Interviewer: The target is a bacterial carrier domain-containing protein: MTTNDWTRAQLVECVLESVRQLLAVGADFNPQSDLVAAGLDSLAVTQLMLAIEERTGIWVDESRLTPDNLRSAETLAACVYEQLADG

The starting antibody Fv, numbered sequentially along its heavy (H:) and light (L:) chains, is: VH: EVQLLESGGGLVQPGGSLRLSCAASGFSFRRFDMAWVRQAPGKGLEWVSRITKDGDSTHYADSVKGRFTISRDNSKNTLYLQMNSLRAEDTAVYYCAGGGIFFLTDGGLEPLNDFLHWGQGTLVTVSS VL: DIQMTQSPSSLSASVGDRVTITCRASQSISDRLAWYQQKPGKAPKLLIYKASNLLTGVPSRFSGSGSGTEFSLTISGLQPDDFATYYCQQGYSEPWTFGQGTKVEIK

Modelled complex:
Amino acid sequence: MTTNDWTRAQLVECVLESVRQLLAVGADFNPQSDLVAAGLDSLAVTQLMLAIEERTGIWVDESRLTPDNLRSAETLAACVYEQLADG
Amino acid sequence: EVQLLESGGGLVQPGGSLRLSCAASGFSFRRFDMAWVRQAPGKGLEWVSRITKDGDSTHYADSVKGRFTISRDNSKNTLYLQMNSLRAEDTAVYYCAGGGIFFLTDGGLEPLNDFLHWGQGTLVTVSS
Amino acid sequence: DIQMTQSPSSLSASVGDRVTITCRASQSISDRLAWYQQKPGKAPKLLIYKASNLLTGVPSRFSGSGSGTEFSLTISGLQPDDFATYYCQQGYSEPWTFGQGTKVEIK
Repeated sequence: MTTNDWTRAQLVECVLESVRQLLAVGADFNPQSDLVAAGLDSLAVTQLMLAIEERTGIWVDESRLTPDNLRSAETLAACVYEQLADG
Repeated sequence: EVQLLESGGGLVQPGGSLRLSCAASGFSFRRFDMAWVRQAPGKGLEWVSRITKDGDSTHYADSVKGRFTISRDNSKNTLYLQMNSLRAEDTAVYYCAGGGIFFLTDGGLEPLNDFLHWGQGTLVTVSS
Repeated sequence: DIQMTQSPSSLSASVGDRVTITCRASQSISDRLAWYQQKPGKAPKLLIYKASNLLTGVPSRFSGSGSGTEFSLTISGLQPDDFATYYCQQGYSEPWTFGQGTKVEIK
């Protein structure tokens, strides 16, 4: 509780903003847009994890960062939210 | 701005000891494994030692095993190398190196074991 | 231990030339190969990770290729700033081992 005032919706917005700063995405990029198709590679994933930690204080466990969870900003935000709930 | 700043090098006699320090800033030091890599004068790069991000596992090249001890203090963002029983062949510039790139697998992210950030190095000379 | 062998040990080339450095692993390392540039008196600098991926900020004249046991680094349109020693490094199996280096000299 004290480490997560974050709602799922707030995490989606946080992830989306981080993606927009890291990848060259268009104005129609949205929470369901495919991250790999938008250019998410190994370096970008690493930078995204660091950007999320900088904004939220949350370091996402590497084992949770599977292709399914990294498909979109929405799925990644859900992954972060589930991690907070499990802890 | 990422910085790794080594210190503690110098001239020492064979059989002596030195302790190297590496102060880290500008990145999440506690989230990455860290390493020491050395380079003898006019020679190539040689990995020396690695410590996991939590400090719970340490690894050494055979040439230094039993003589060198790697450690870290995540509260101070500092990496250390204790070097004992020094030999002439340990003469080298010692680099603090670390931070890295994760790559995606079906089971999550795995480290690439690359050296993304490097310090400027500190010279250790072992000579009579 | 996985041995990394670079060739050539040194080369001389003119500005504008295309140069290629090779790196051979003693056993398969998949694509777990990095390339570093080191200028005299300076620390190494990561150029390429995972065999072919250019680190952000590295000039596009650098490229990497290969997998398994044979890898190459190519510099297309060599510049004076590229005068340096280049190292490959495998990240597949400890100990992390480096090639012996390739010194690139500008004619």

Designer: All structures and binding outcomes here are computed rather than measured.

Interviewer: What comes of H:phenylalanine 102 to tyrosine with H:leucine 109 to asparagine?

Designer: In CDR-H3, H:Phe102 lies against target Thr46, Trp59 and Glu62, and H:Leu109 against Val45, Met49, Glu62 and Leu65. The design ranks far lower, with no reliable binding arrangement. Added polarity probably suits this greasy surface poorly, though either substitution could be responsible.

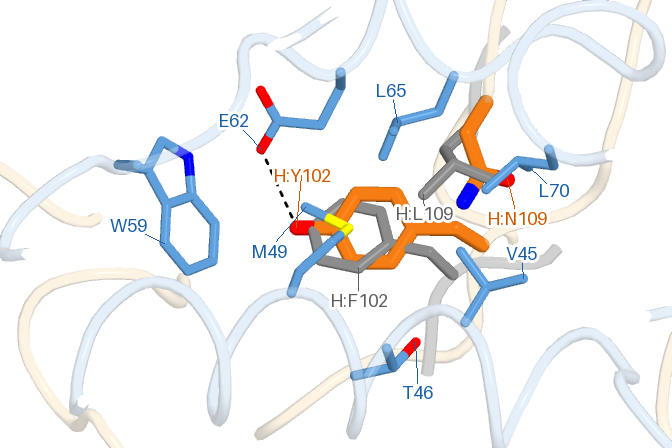
H:Phe102 to tyrosine and H:Leu109 to asparagine near target Met49 and Trp59, with old side chains gray, new ones orange and target residues blue. In every panel, a dashed line is a polar contact in that particular model; the text counts only contacts that most of the models share.

Interviewer: And H:leucine 104 to phenylalanine with H:aspartate 106 to glutamate?

Designer: H:Leu104 meets target Thr66, Pro67 and Leu70, while H:Asp106 grazes Thr66 and Pro67. This ranks higher, and both substitutions stay. H:Phe104 keeps Leu70 and shifts toward Leu40, Asp41 and Val45, H:Glu106 remains peripheral, and H:Phe102 gains Met49. The ring may fill the hydrophobic patch better, but its effect isn't isolated.

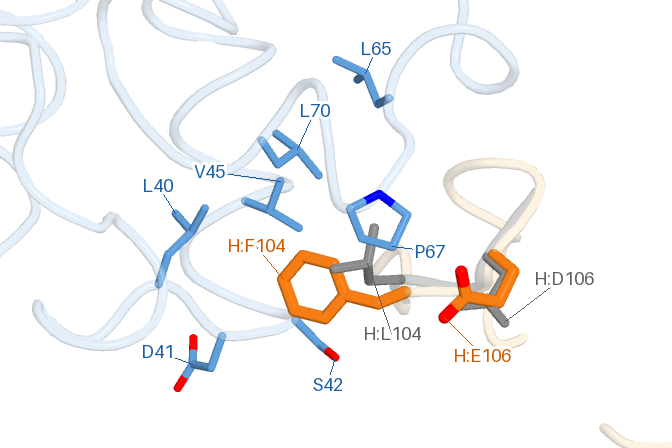
H:Leu104 to phenylalanine and H:Asp106 to glutamate, with target Leu40, Val45, Pro67 and Leu70.

Interviewer: What about H:leucine 109 to isoleucine?

Designer: Besides its side-chain contacts, the leucine forms a backbone-to-backbone hydrogen bond with target Glu62. The substitution is predicted to be harmful. Isoleucine keeps that bond but loses Val45, while H:Phe104 gains Ser42. Branching nearer the backbone may fit less well in this setting.

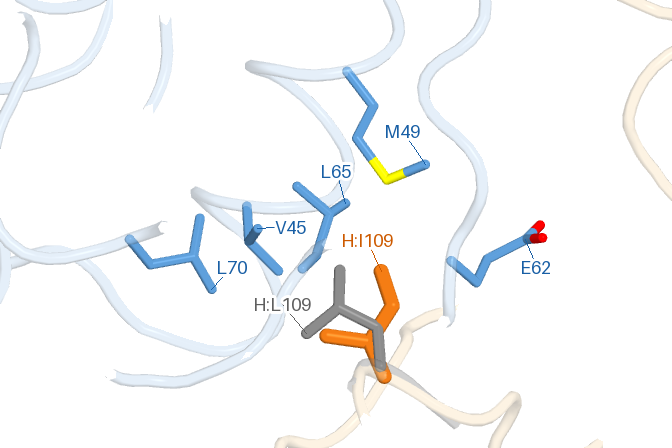
H:Leu109 to isoleucine, with target Val45, Met49, Glu62 and Leu65.

Interviewer: How does H:phenylalanine 104 to tyrosine fare?

Designer: The ring rests on target Leu40, Asp41, Val45 and Leu70. With tyrosine, the design ranks far lower. It hydrogen-bonds to the Leu40 backbone instead of packing against that residue. Perhaps the bond cannot repay the cost of stripping water from a hydroxyl.

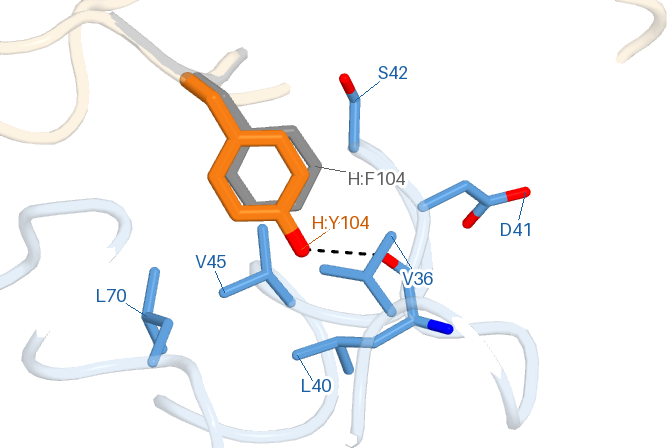
H:Phe104 to tyrosine, with target Leu40, Asp41, Val45 and Leu70.

Interviewer: Take H:serine 28 to alanine with H:phenylalanine 32 to serine.

Designer: In CDR-H1, H:Ser28 hydrogen-bonds to target Glu53 and H:Phe32 leans on Leu50. The pair is predicted to be very harmful, and no dependable pose emerges. Losing the hydroxyl, the ring or both could explain it.

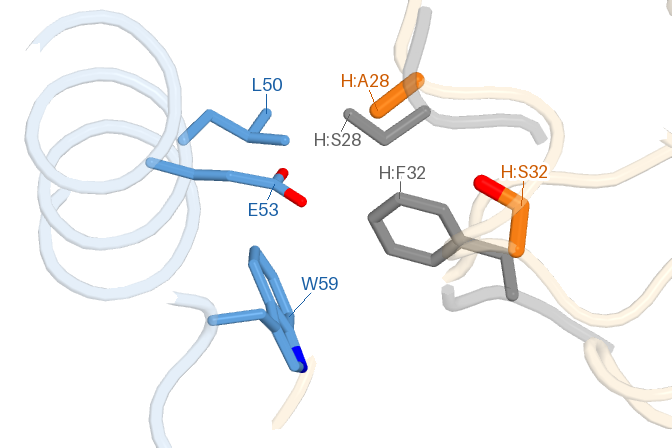
H:Ser28 to alanine and H:Phe32 to serine, with target Leu50, Glu53 and Trp59.

Interviewer: What of H:glycine 100 to serine with L:tyrosine 49 to glycine?

Designer: H:Gly100 brushes target Thr46, and the framework residue L:Tyr49 lightly meets Ser42 and Leu43. The result ranks far below the best design so far. H:Ser100 still brushes Thr46, but L:Gly49 loses steady contact. The missing ring may leave a gap, or serine may constrain CDR-H3.

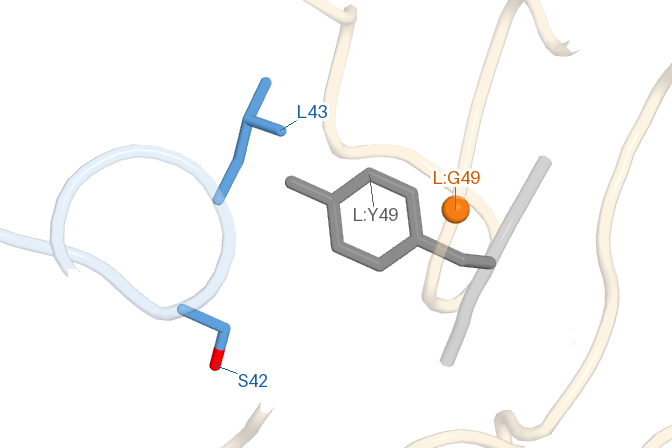
L:Tyr49 to glycine, with target Ser42 and Leu43.

Interviewer: And H:phenylalanine 27 to tyrosine?

Designer: This CDR-H1 residue has no lasting contact with the target. The substitution is predicted to be helpful and is carried forward. Tyrosine makes no steady contact either, but the H:Gly100 backbone gains a hydrogen bond to target Thr46 and H:Phe32 leaves Leu50. The benefit may come indirectly, through loop positioning.

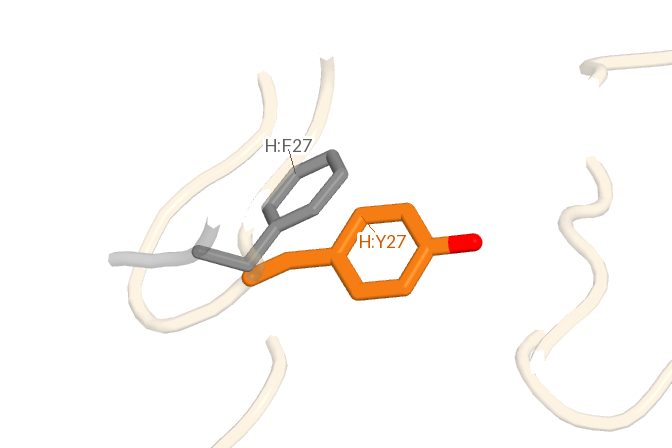
H:Phe27 to tyrosine, with no target residue near enough to show.

Interviewer: What happens with L:tyrosine 49 to phenylalanine?

Designer: The tyrosine now sits against target Ser42. The substitution is predicted to be harmless, with no clear gain, so it isn't kept. Phenylalanine holds that contact, suggesting the hydroxyl is dispensable. Elsewhere, L:Thr56 hydrogen-bonds to target Asp41 and H:Ser28 meets Leu50.

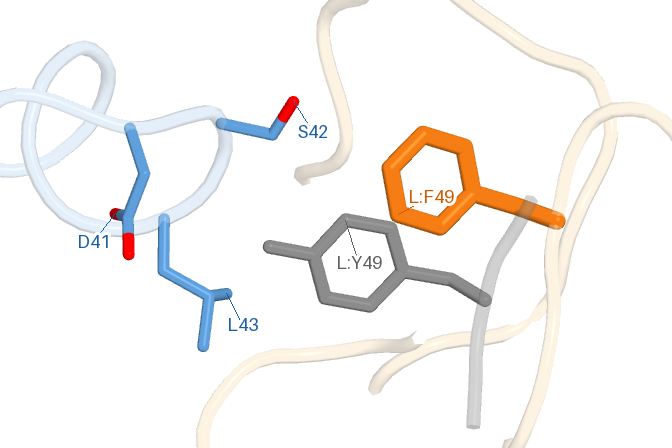
L:Tyr49 to phenylalanine, with target Asp41, Ser42 and Leu43.

Interviewer: Consider H:glycine 108 to tyrosine with H:leucine 116 to tryptophan.

Designer: H:Gly108 skims target Glu62, Ser63, Leu65 and Thr66, and H:Leu116 skims Leu43. Together they rank far lower. H:Tyr108 only grazes Leu65, and H:Trp116 finds no steady partner. Other contacts rearrange, and H:Leu109 loses its backbone bond to Glu62, so the added bulk may distort CDR-H3.

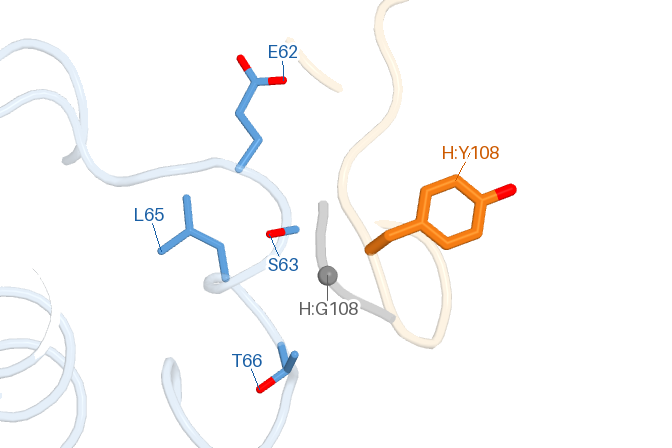
H:Gly108 to tyrosine, with target Glu62, Ser63, Leu65 and Thr66.

Interviewer: How about H:leucine 109 to alanine?

Designer: Leucine spans target Val45, Met49, Glu62 and Leu65. Shortening it is predicted to be harmful. Alanine makes backbone hydrogen bonds with Glu62 and Leu65 but reaches neither Val45 nor Met49. Those bonds apparently cannot replace the hydrophobic packing.

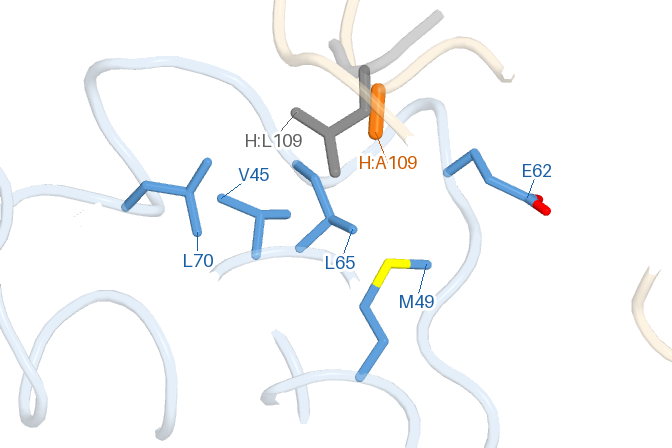
H:Leu109 to alanine, with target Val45, Met49, Glu62 and Leu65.

Interviewer: And H:isoleucine 101 to leucine?

Designer: At this stage, this CDR-H3 residue rests on target Ser42. Leucine ranks higher and joins the best design so far. It covers Leu43 as well, probably because branching farther from the backbone brings its methyl groups within reach.

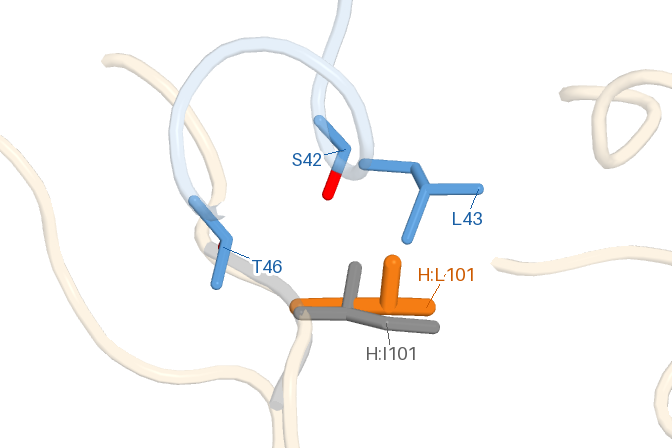
H:Ile101 to leucine, with target Ser42, Leu43 and Thr46.

Interviewer: What does H:serine 28 to phenylalanine do?

Designer: The serine now only brushes target Leu50 and Glu53. The design ranks lower, although phenylalanine packs against both. The contacts don't explain this, but a greasy ring may be a poor neighbor for charged Glu53.

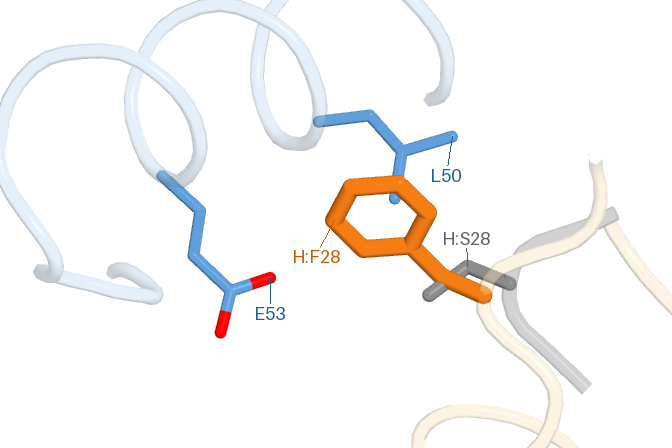
H:Ser28 to phenylalanine, with target Leu50 and Glu53.

Interviewer: What about H:leucine 109 to isoleucine in the present background?

Designer: Leucine still touches target Val45, Met49, Glu62 and Leu65. This time the design ranks about level, and leucine stays. Isoleucine again loses Val45, but H:Phe102 trades Met49 for Val45. That may compensate, suggesting that the cost depends on the neighbors.

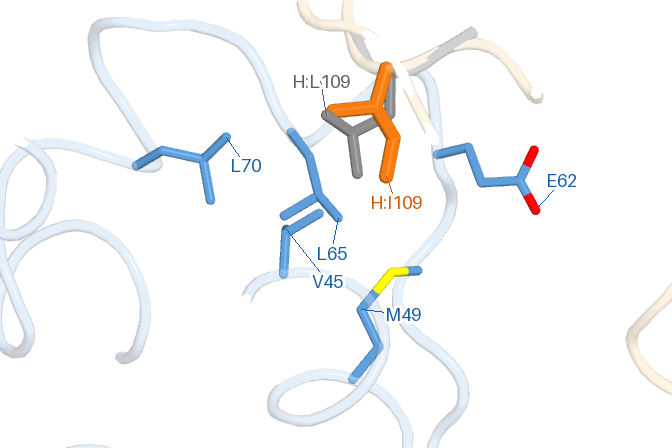
H:Leu109 to isoleucine, with target Val45, Met49, Leu65 and Leu70.

Interviewer: And H:phenylalanine 32 to threonine?

Designer: The ring now lies on target Thr46. Replacing it is predicted to be very harmful. Threonine makes no lasting contact, and both H:Phe102 and H:Leu109 lose Met49. The ring may brace CDR-H3, which would also fit the earlier design with serine here.

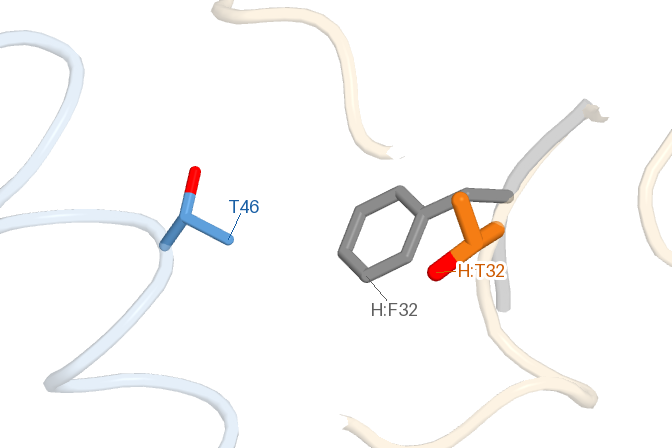
H:Phe32 to threonine, with target Thr46.

Interviewer: How does L:tyrosine 49 to arginine turn out?

Designer: Tyrosine sits against target Ser42. Arginine ranks far lower, and the complex has no trustworthy pose. Despite nearby target Asp41, a flexible, charged side chain seems a poor replacement for a ring.

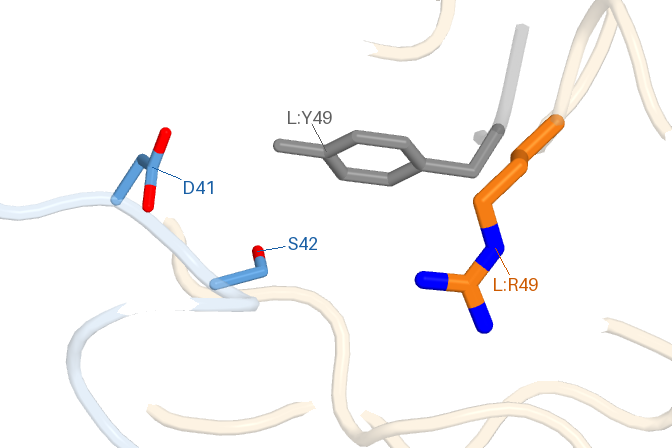
L:Tyr49 to arginine, with target Asp41 and Ser42.

Interviewer: And H:serine 28 to phenylalanine with H:threonine 105 to serine?

Designer: H:Ser28 lightly touches target Leu50 and Glu53, as H:Thr105 does Thr66 and Pro67. The combination ranks lower. H:Phe28 meets Leu50 and H:Ser105 stays peripheral, while H:Phe102 loses Met49 and H:Leu109 gains a backbone bond with Leu65. H:Phe28 also ranks lower alone, making it the likelier cause.

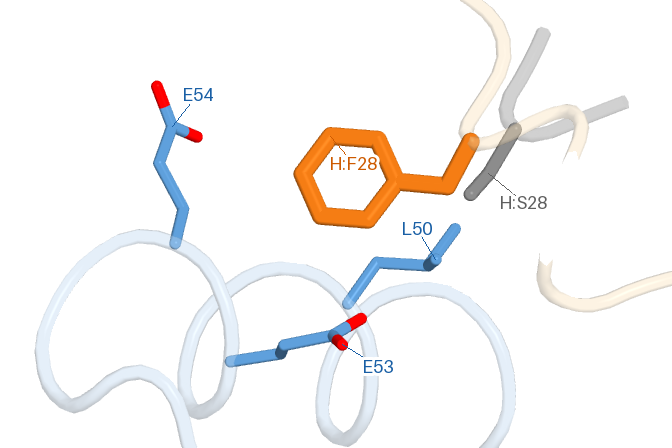
H:Ser28 to phenylalanine, with target Leu50, Glu53 and Glu54.

Interviewer: Which design is best overall?

Designer: The one carrying H:Tyr27, H:Leu101, H:Phe104 and H:Glu106, which ranks far higher than the start and has a confidently predicted interface: VH: EVQLLESGGGLVQPGGSLRLSCAASGYSFRRFDMAWVRQAPGKGLEWVSRITKDGDSTHYADSVKGRFTISRDNSKNTLYLQMNSLRAEDTAVYYCAGGGLFFFTEGGLEPLNDFLHWGQGTLVTVSS VL: DIQMTQSPSSLSASVGDRVTITCRASQSISDRLAWYQQKPGKAPKLLIYKASNLLTGVPSRFSGSGSGTEFSLTISGLQPDDFATYYCQQGYSEPWTFGQGTKVEIK

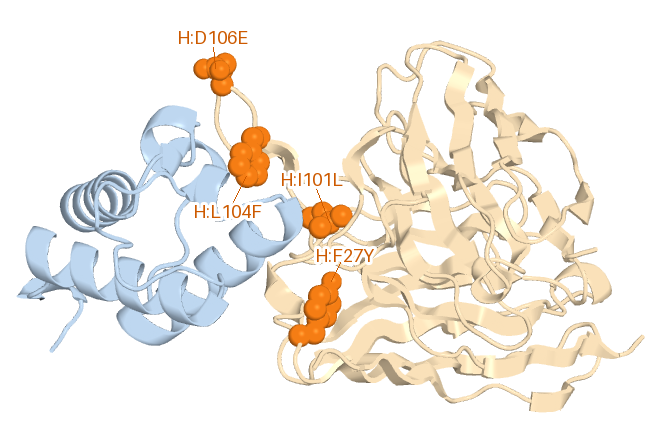
The whole final complex, with the target pale blue, the binder pale orange and side chains that differ from the start as orange spheres.

Interviewer: What does this target want from a binder?

Designer: The predictions favor a hydrophobic CDR-H3: H:Leu101 on target Ser42 and Leu43, H:Phe102 on Thr46, Met49 and Trp59, H:Phe104 on Val45 and Leu70, and H:Leu109 on Val45, Met49 and Leu65. The loop's backbone hydrogen-bonds to target Ser42, Thr46 and Glu62. Around it, they favor aromatic rings at H:32 and L:49, and tyrosine at H:27. H:Arg30 and H:Arg31 form salt bridges with target Glu53, and L:Thr56 hydrogen-bonds to Asp41, though no design varies these residues.

The predictions argue against a hydroxyl on the H:104 ring, small side chains at H:32 or H:109, arginine at L:49 and phenylalanine at H:28. On the weaker evidence of paired substitutions, they also disfavor added polarity at H:102 and H:109, and added bulk at H:108 and H:116.